# Reshaping a nanobody interface against a killer suppression protein

The target was the proteic killer suppression protein from Methylobacterium, possibly one domain of it.

Target sequence: MAIQSFADDATEAVFRGRHPRGIPFAILKVARRKLRQIHAAASLNDLKVPPGNRLHPLTHDRAGQHAIWINDQFRICLRWTETGPAEVEIVDYH

Starting nanobody (VHH), 123 residues: EVQLVESGGGVVQPGGSLRLSCAASGFTFSLYDMYWYRQAAGIERELIASISTEGYASYVDSVKGRFTISRDNSENTMYLQMNSLRAEDTGLYYCTADDIEFTPGDFGDQDYWGQGTLVTVSS

Structure prediction before any mutation:
Amino acid sequence: MAIQSFADDATEAVFRGRHPRGIPFAILKVARRKLRQIHAAASLNDLKVPPGNRLHPLTHDRAGQHAIWINDQFRICLRWTETGPAEVEIVDYH
Amino acid sequence: EVQLVESGGGVVQPGGSLRLSCAASGFTFSLYDMYWYRQAAGIERELIASISTEGYASYVDSVKGRFTISRDNSENTMYLQMNSLRAEDTGLYYCTADDIEFTPGDFGDQDYWGQGTLVTVSS
Repeated sequence: MAIQSFADDATEAVFRGRHPRGIPFAILKVARRKLRQIHAAASLNDLKVPPGNRLHPLTHDRAGQHAIWINDQFRICLRWTETGPAEVEIVDYH
Repeated sequence: EVQLVESGGGVVQPGGSLRLSCAASGFTFSLYDMYWYRQAAGIERELIASISTEGYASYVDSVKGRFTISRDNSENTMYLQMNSLRAEDTGLYYCTADDIEFTPGDFGDQDYWGQGTLVTVSS
């Protein structure tokens, strides 16, 4: 289901093929691939594959969201709505 | 059948220039972001340049200002112009595209790699 919204301009810029400030160049290819996976997924459960996504629910300030891994430091967070993924955001987890 | 063939590598002195080519076939080239990686001996592959389907180019800091990535969608070819070469640029250079055989529910890491072209910068 198509991405309905981005939580910030940087994440949208990465999805659109650009390299915004604050996003390391080294993760750019993987980040774009994961964003495309989110965009094409038919359901939240589709994001369990590949297992390296480590799809998991979030808590506290991000309750109702899920995350998938880019690497040890970066995640993509999202809210899965009835119309598709929303508030999609590349997040620094350090 | 997806194929990526790198060419244009060689031996060059520091400060010299080389132009690498990546000839692609077996997929609709214009629909994919393209990337250059390099690999020095004993080191993992390093992403050095990217170019989007719309032609937006990005570079790792160590090559910014010296390398220029470009693409010609009518020729299914990507290029890397390398100027002001340094010894640290020595390595095997690979082109790749993102996951070409993308299927919903199967998000495997199926990057398609060529065999690489060797660049040696030595005095």

Residues are numbered sequentially along each chain, not by an antibody scheme. All structures and effects described here were predicted by computation, and none was measured.

The site on the target ran from a loop at Gly17, Arg18 and His19, across a helical surface bearing Phe25, Lys29, Arg32, Arg33, Arg36 and Gln37, to a patch between Ala40 and Pro50. The nanobody met it with its three binding loops (CDR1 to CDR3) and part of its framework. Each round made replacements in the best design so far, called the reference.

## Round 1

In CDR2, Ser50 went to Gly, Ser52 to Tyr and Ser58 to Thr. Ser50 had grazed target Phe25, Leu28 and Arg32, Ser52 had rested on target Gly17, and Ser58 on target His19 and Phe25.

Scored against the target, the variant showed a large loss in predicted affinity and was dropped. No reliable binding pose emerged. Larger side chains may have crowded the close-fitting serine positions, but no single replacement could be blamed.

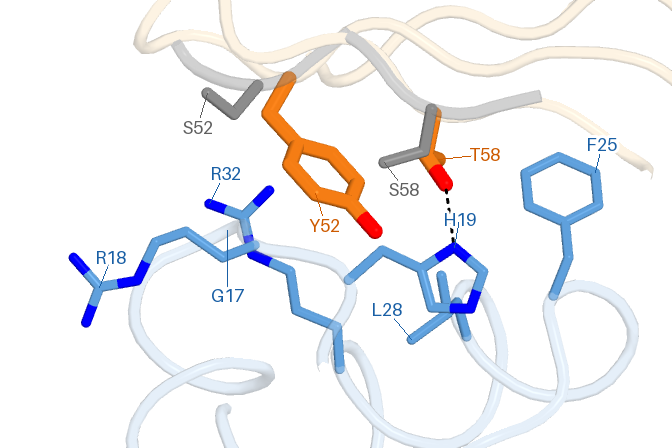
Binder Ser58 to Thr and Ser52 to Tyr near target Gly17, His19 and Phe25, with old side chains gray, new ones orange and target residues blue. Here and below, any dashes link polar atoms that lie close in one sampled model; the text follows the consensus of the predictions, so the two can differ.

## Round 2

This round combined Ser52 to Gly, Tyr56 to Asn and Asp109 to Glu. Ser52 had touched target Gly17, while Tyr56, also in CDR2, had lain against target Arg18 and hydrogen-bonded to it. Asp109 in CDR3 had formed a salt bridge with target Arg33.

The variant was predicted to perform far worse than the reference, which stayed in place. It could not be docked with confidence, and since all three replacements altered contacting residues, the cause remained open.

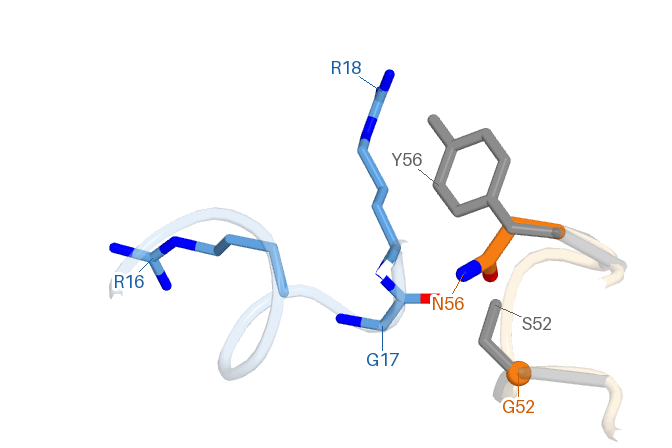
Binder Tyr56 to Asn and Ser52 to Gly, overlaid on the reference pose beside target Arg16, Gly17 and Arg18.

## Round 3

Ser58 to Lys was joined in CDR3 by Asp99 to Lys and Phe107 to Val. Ser58 had contacted target His19 and Phe25, and Asp99 had brushed target Arg33. Phe107 had covered target Gln37, Ala41, Asp46, Val49 and Pro50.

Following these replacements, the modelled complex showed severely impaired binding, with no dependable pose, and all three were discarded. Adding lysines opposite a positively charged surface plausibly caused repulsion, though the smaller residue at 107 may also have mattered.

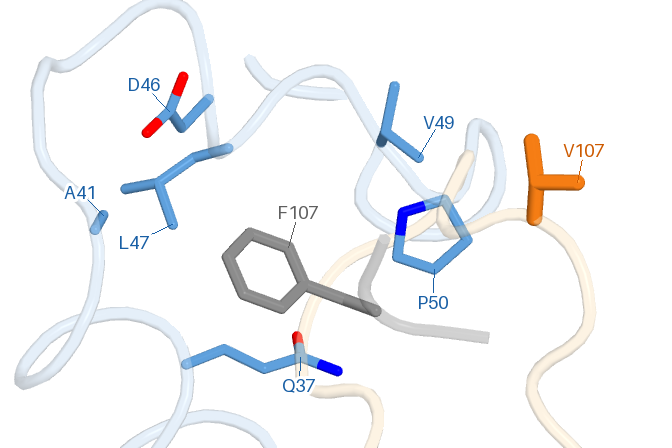
Binder Phe107 to Val, overlaid on the reference pose near target Gln37, Ala41, Asp46, Val49 and Pro50.

## Round 4

Tyr56 to Asn was made alone, at the CDR2 residue whose ring and hydrogen bond had engaged target Arg18.

The replacement rendered the binder far less potent in the prediction and was rejected. The complex had no well-defined arrangement. Asparagine can form hydrogen bonds but lacks tyrosine's reach and flat face, so lost packing was a likely cause. This change could by itself have accounted for round 2.

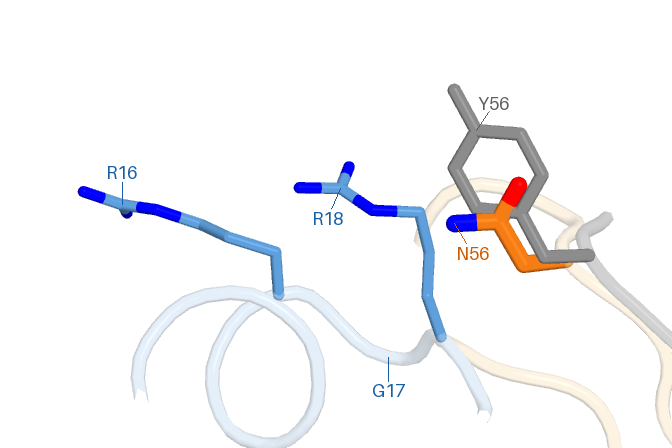
Binder Tyr56 to Asn beside target Arg16, Gly17 and Arg18.

## Round 5

Asp111 to Tyr changed a CDR3 residue that had formed salt bridges with target Lys29 and Arg33.

Put simply, this binder was expected to stick much less tightly, and Asp111 was kept. No trustworthy pose was found. A bulky neutral ring cannot pair charges as a carboxylate does, which suggested that the salt bridges had helped anchor the loop.

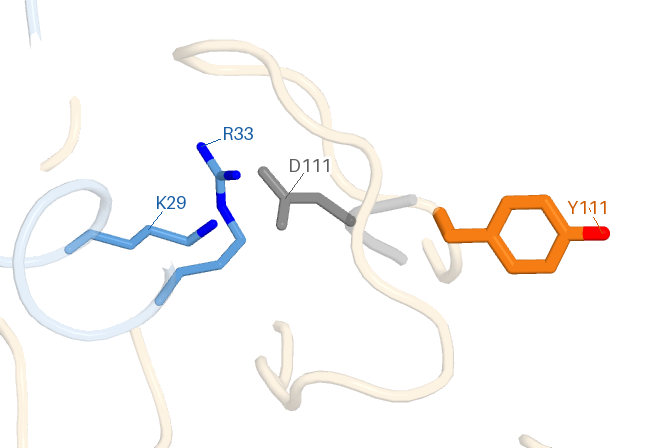
Binder Asp111 to Tyr beside target Lys29 and Arg33.

## Round 6

Ser58 to His and Tyr59 to Asp altered neighbours in CDR2. Ser58 had sat against target His19 and Phe25, whereas Tyr59 had only skimmed that phenylalanine.

The computed result was a large loss in affinity, so the reference stood. The variant's placement was uncertain. Histidine may have been too large for position 58, or the loop may have needed the ring at 59 for support.

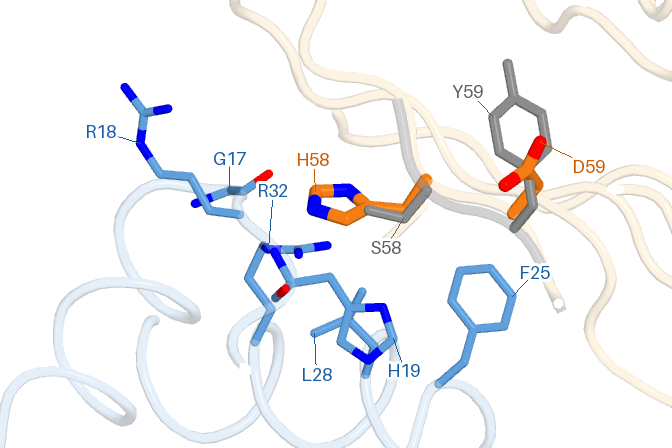
Binder Ser58 to His and Tyr59 to Asp near target His19, Phe25 and Leu28.

## Round 7

Tyr56 to Trp was paired with Tyr59 to Ile. The first tyrosine had engaged target Arg18, and the second had lightly touched target Phe25.

Against the target, the variant was predicted to perform worse than the reference and was set aside. It lacked a convincing pose, but the loss was smaller than with Asn56. That fitted a preference for an aromatic residue at 56, although the change at 59 blurred the comparison.

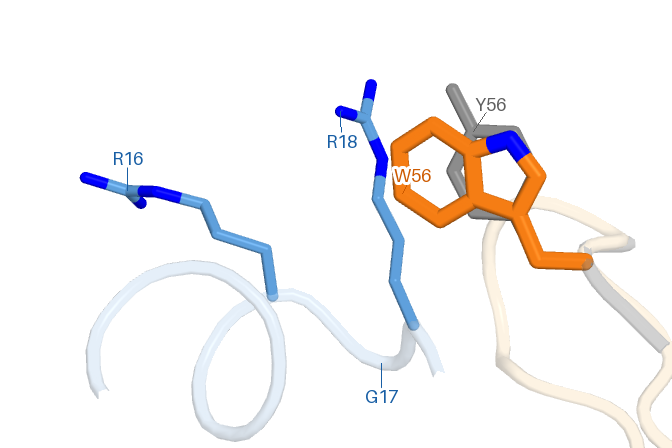
Binder Tyr56 to Trp beside target Arg16, Gly17 and Arg18.

## Round 8

Phe107 to Asp replaced the CDR3 ring that had lain across target Gln37, Ala41, Asp46, Val49 and Pro50.

After this replacement, predicted binding was essentially unchanged, and the reference kept Phe107. Asp107 made a salt bridge with target Lys34 and a backbone hydrogen bond with target Arg33, and touched target Pro50. Binder Asp106 gained a backbone hydrogen bond with target Gln37. The new polar contacts apparently offset the lost packing.

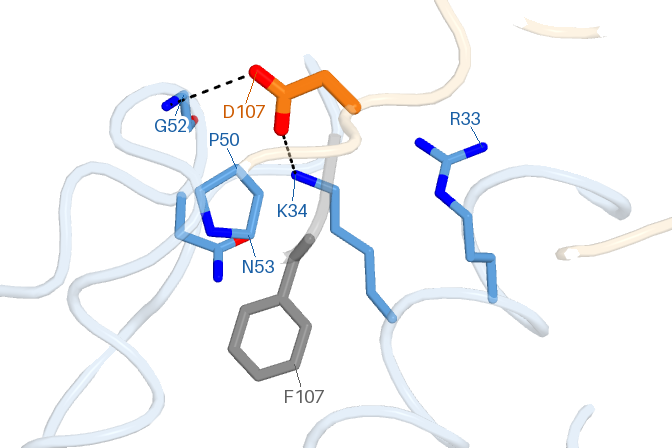
Binder Phe107 to Asp near target Arg33, Lys34 and Pro50, with the old binder overlaid on the new pose.

## Round 9

Tyr35 to Pro in CDR1 accompanied Ser58 to Asp. Tyr35 had leaned on target Lys29, and Ser58 on target His19 and Phe25.

The pair left the binder far less potent by prediction and was not kept. No credible pose emerged. Proline could have distorted the backbone, and aspartate may have been costly to bury against target Phe25.

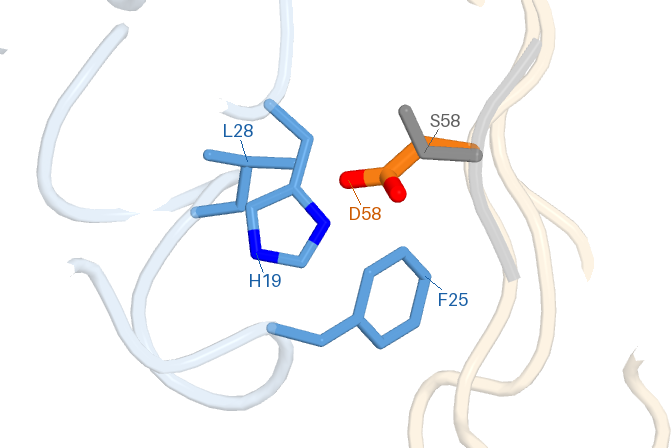
Binder Ser58 to Asp, overlaid on the reference pose near target His19, Phe25 and Leu28.

## Round 10

Gln110 to Arg changed a CDR3 residue that had made no persistent contact with the target.

In short, the binder was predicted to stick more tightly, and it became the reference. Arg110 made no lasting contact either. Elsewhere, binder Thr96 now met target Lys29, while binder Phe102 lost touch with target Ala40. These contacts did not clearly explain the gain, which may have come from a shift in the loop's shape.

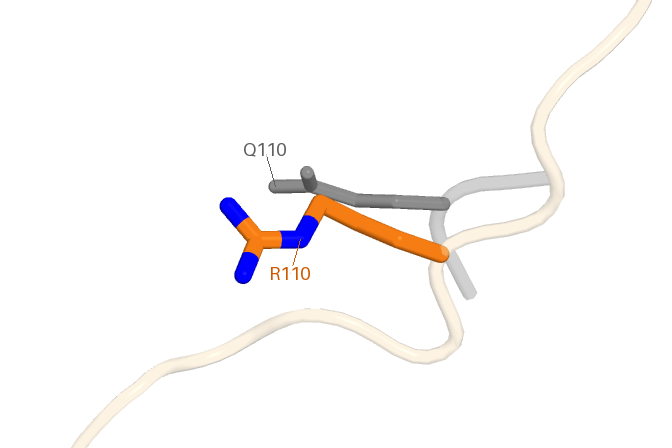
Binder Gln110 to Arg, with no target residue close enough to be drawn.

## Round 11

Phe107 to Leu was combined with Asp111 to Glu. In the new reference, Phe107 only grazed target Val49 and Pro50, while Asp111 still bridged target Lys29 and Arg33.

When scored, the variant showed a large loss in predicted affinity and was dropped. Its pose was unresolved. Given round 5, the longer acid at 111 was the likelier culprit, since salt bridges depend on geometry as well as charge, but it was not tested alone.

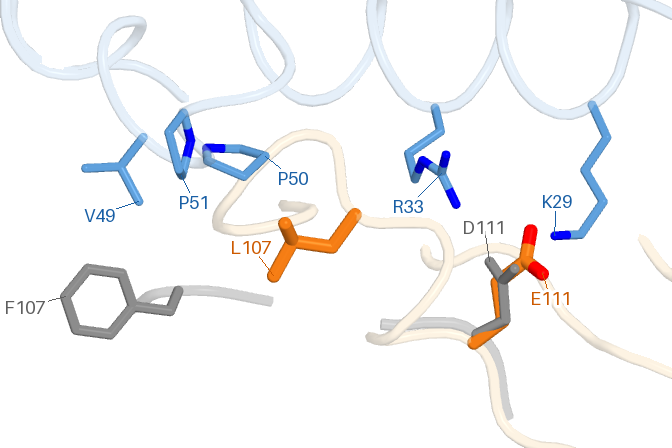
Binder Phe107 to Leu and Asp111 to Glu, overlaid on the reference pose near target Lys29, Arg33, Val49 and Pro50.

## Round 12

Ile100 to Ala and Phe102 to Tyr were both made in CDR3. Ile100 had lacked a stable target contact, and Phe102 had rested on target Gln37.

The variant was predicted to outperform the reference and took its place. Ala100 formed a backbone hydrogen bond with target Arg36, and Tyr102 lay against target Arg36, Gln37 and Ala40. Together the replacements may have let the loop settle closer to the helix, though their shares could not be separated.

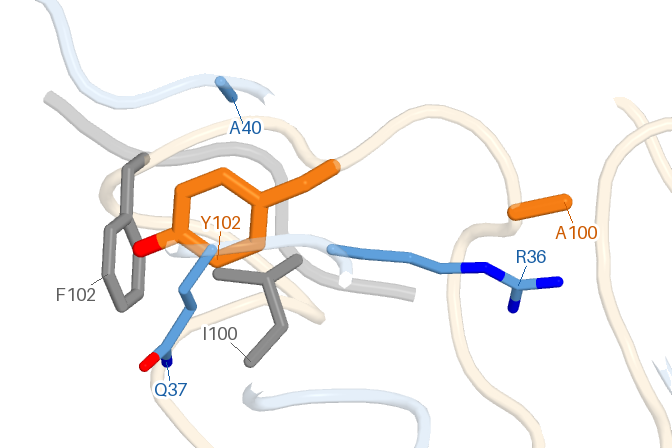
Binder Phe102 to Tyr and Ile100 to Ala near target Arg36, Gln37 and Ala40, with the old binder overlaid on the new pose.

## Round 13

The replacements were Ser50 to Trp, Ser52 to Gln and Asp99 to Gln. Ser50 had brushed target Phe25, Leu28 and Arg32, Ser52 had touched target Gly17, and Asp99 had just reached target Arg36.

With these changes, modelled binding was greatly impaired, and the reference was retained. The variant could not be placed reliably. As in round 1, extra bulk where CDR2 approached the target was a plausible cause.

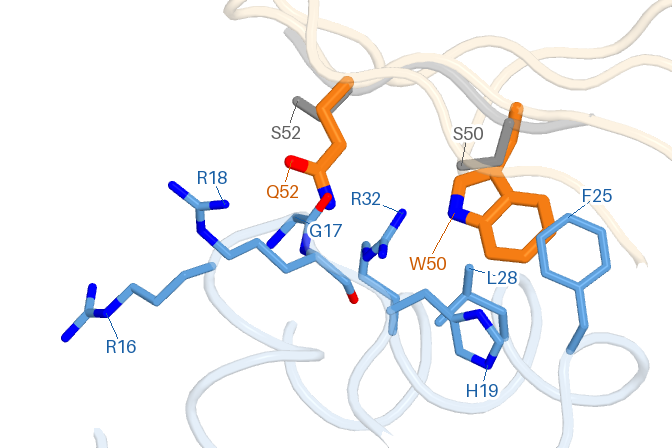
Binder Ser50 to Trp and Ser52 to Gln, overlaid on the reference pose near target Gly17, Phe25, Leu28 and Arg32.

## Round 14

Phe107 to Leu was made alone. By now, Phe107 had no consistent contact with the target.

The replacement made the binder neither more nor less potent in the prediction and was not adopted. Leu107 also stayed unengaged. Binder Asp109 regained a salt bridge with target Arg33, while binder Ser58 lost contact with target His19. The tolerance of leucine here cast further suspicion on Glu111 in round 11.

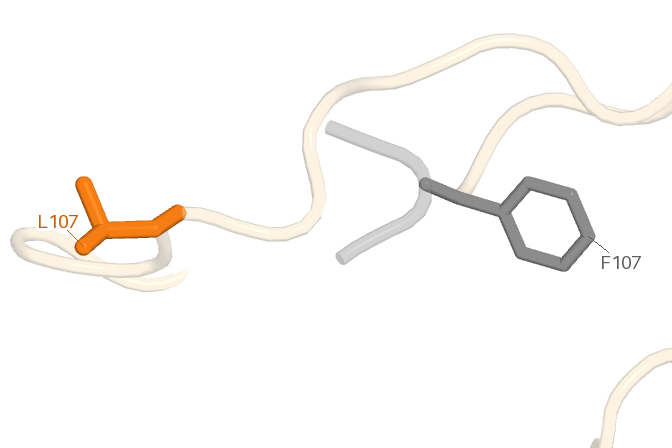
Binder Phe107 to Leu, with the old binder overlaid on the new pose and no target residue near enough to be drawn.

## Round 15

Tyr35 to His came with Tyr56 to Arg. Tyr35 had contacted target Lys29 and hydrogen-bonded to target Arg32. Tyr56 had covered target Gly17 and Arg18, hydrogen-bonding to the latter.

Simply put, the variant was expected to hold the target far less tightly, so both tyrosines stayed. No clear pose was obtained. Arg56 may have been repelled by target Arg18, and His35 may have been too short to preserve the old contacts.

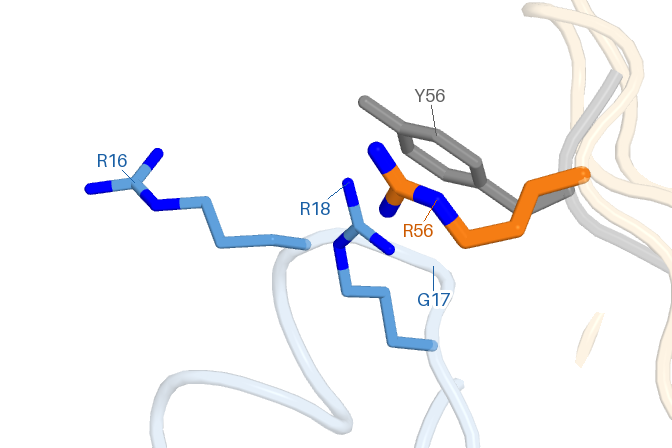
Binder Tyr56 to Arg, overlaid on the reference pose beside target Arg16, Gly17 and Arg18.

## Round 16

CDR3 received Asp99 to Arg, Ala100 to Val and Phe107 to Leu. Asp99 had skimmed target Arg36, Ala100 had made a backbone hydrogen bond with it, and Phe107 had been disengaged.

Scored against the target, this variant showed a gain in predicted affinity and became the reference. Arg99 still only grazed target Arg36, but Val100 pressed against it. Leu107 made a backbone hydrogen bond with target Gln37 and nestled against target Ala40, Ala41 and Asp46. Elsewhere in the binder, Ser50 gained a hydrogen bond to target Arg32, Pro104 met target Ala42, and Asp109 lay against target Arg33.

Because Leu107 alone had been neutral, the gain probably required one or both of the other replacements, perhaps to reseat the loop.

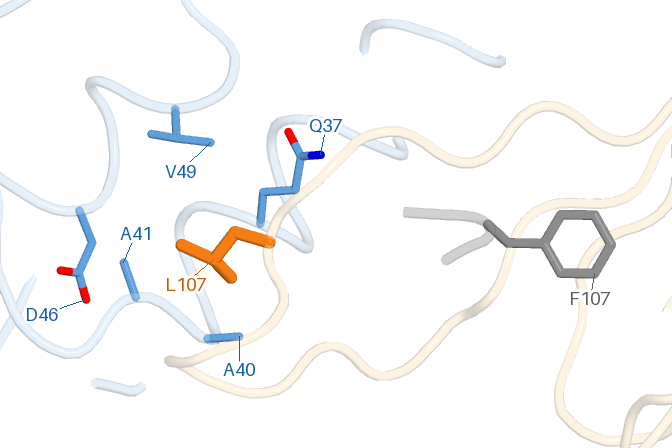
Binder Phe107 to Leu near target Gln37, Ala40, Ala41 and Asp46, with the old binder overlaid on the new pose.

## The resulting design and what the target favored

The best design came from round 16 and was predicted to bind far better than the start, with a confidently modelled interface. It carried Asp99 to Arg, Ile100 to Val, Phe102 to Tyr, Phe107 to Leu and Gln110 to Arg, all in CDR3.

Final sequence: EVQLVESGGGVVQPGGSLRLSCAASGFTFSLYDMYWYRQAAGIERELIASISTEGYASYVDSVKGRFTISRDNSENTMYLQMNSLRAEDTGLYYCTADRVEYTPGDLGDRDYWGQGTLVTVSS

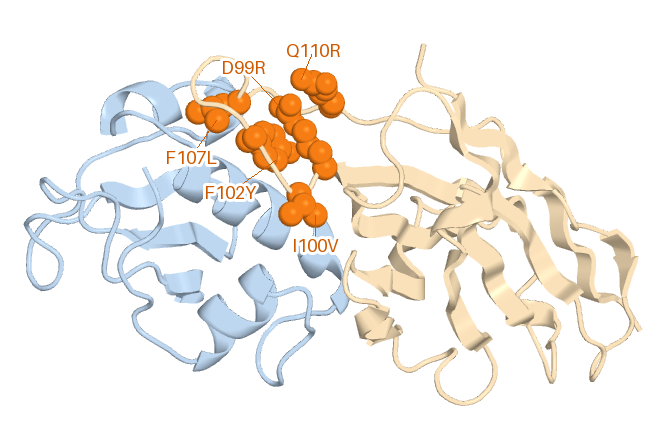
The whole final complex, with the target pale blue, the binder pale orange and side chains that differ from the start as orange spheres.

The predictions favored acidic residues facing the target's basic helix. Binder Asp33 paired with target Arg36, Asp98 and Asp109 with target Arg33, and Asp111 with target Lys29 and Arg33. Only Asp111 among these was tested alone. Placement seemed to matter more than net charge, since arginines were accommodated at binder positions 99 and 110, which had little or no target contact.

They also favored tyrosine at binder position 56, against target Gly17 and Arg18. Combined replacements suggested, less firmly, keeping Tyr35 beside target Lys29 and Arg32, and small serines at binder positions 50, 52 and 58. Framework Tyr37 on target Lys29, and framework Leu47 and Val60 on target Phe25, supplied packing that was never varied.

The room for predicted improvement lay in CDR3, where Val100, Tyr102, Pro104 and Leu107 ended up as uncharged packing partners for the target between Arg36 and Asp46, although position 107 had tolerated quite different chemistry. The predictions argued against replacing binder Tyr56 or Asp111 and, more tentatively, against removing Tyr35 or putting bulk or charge in place of the CDR2 serines.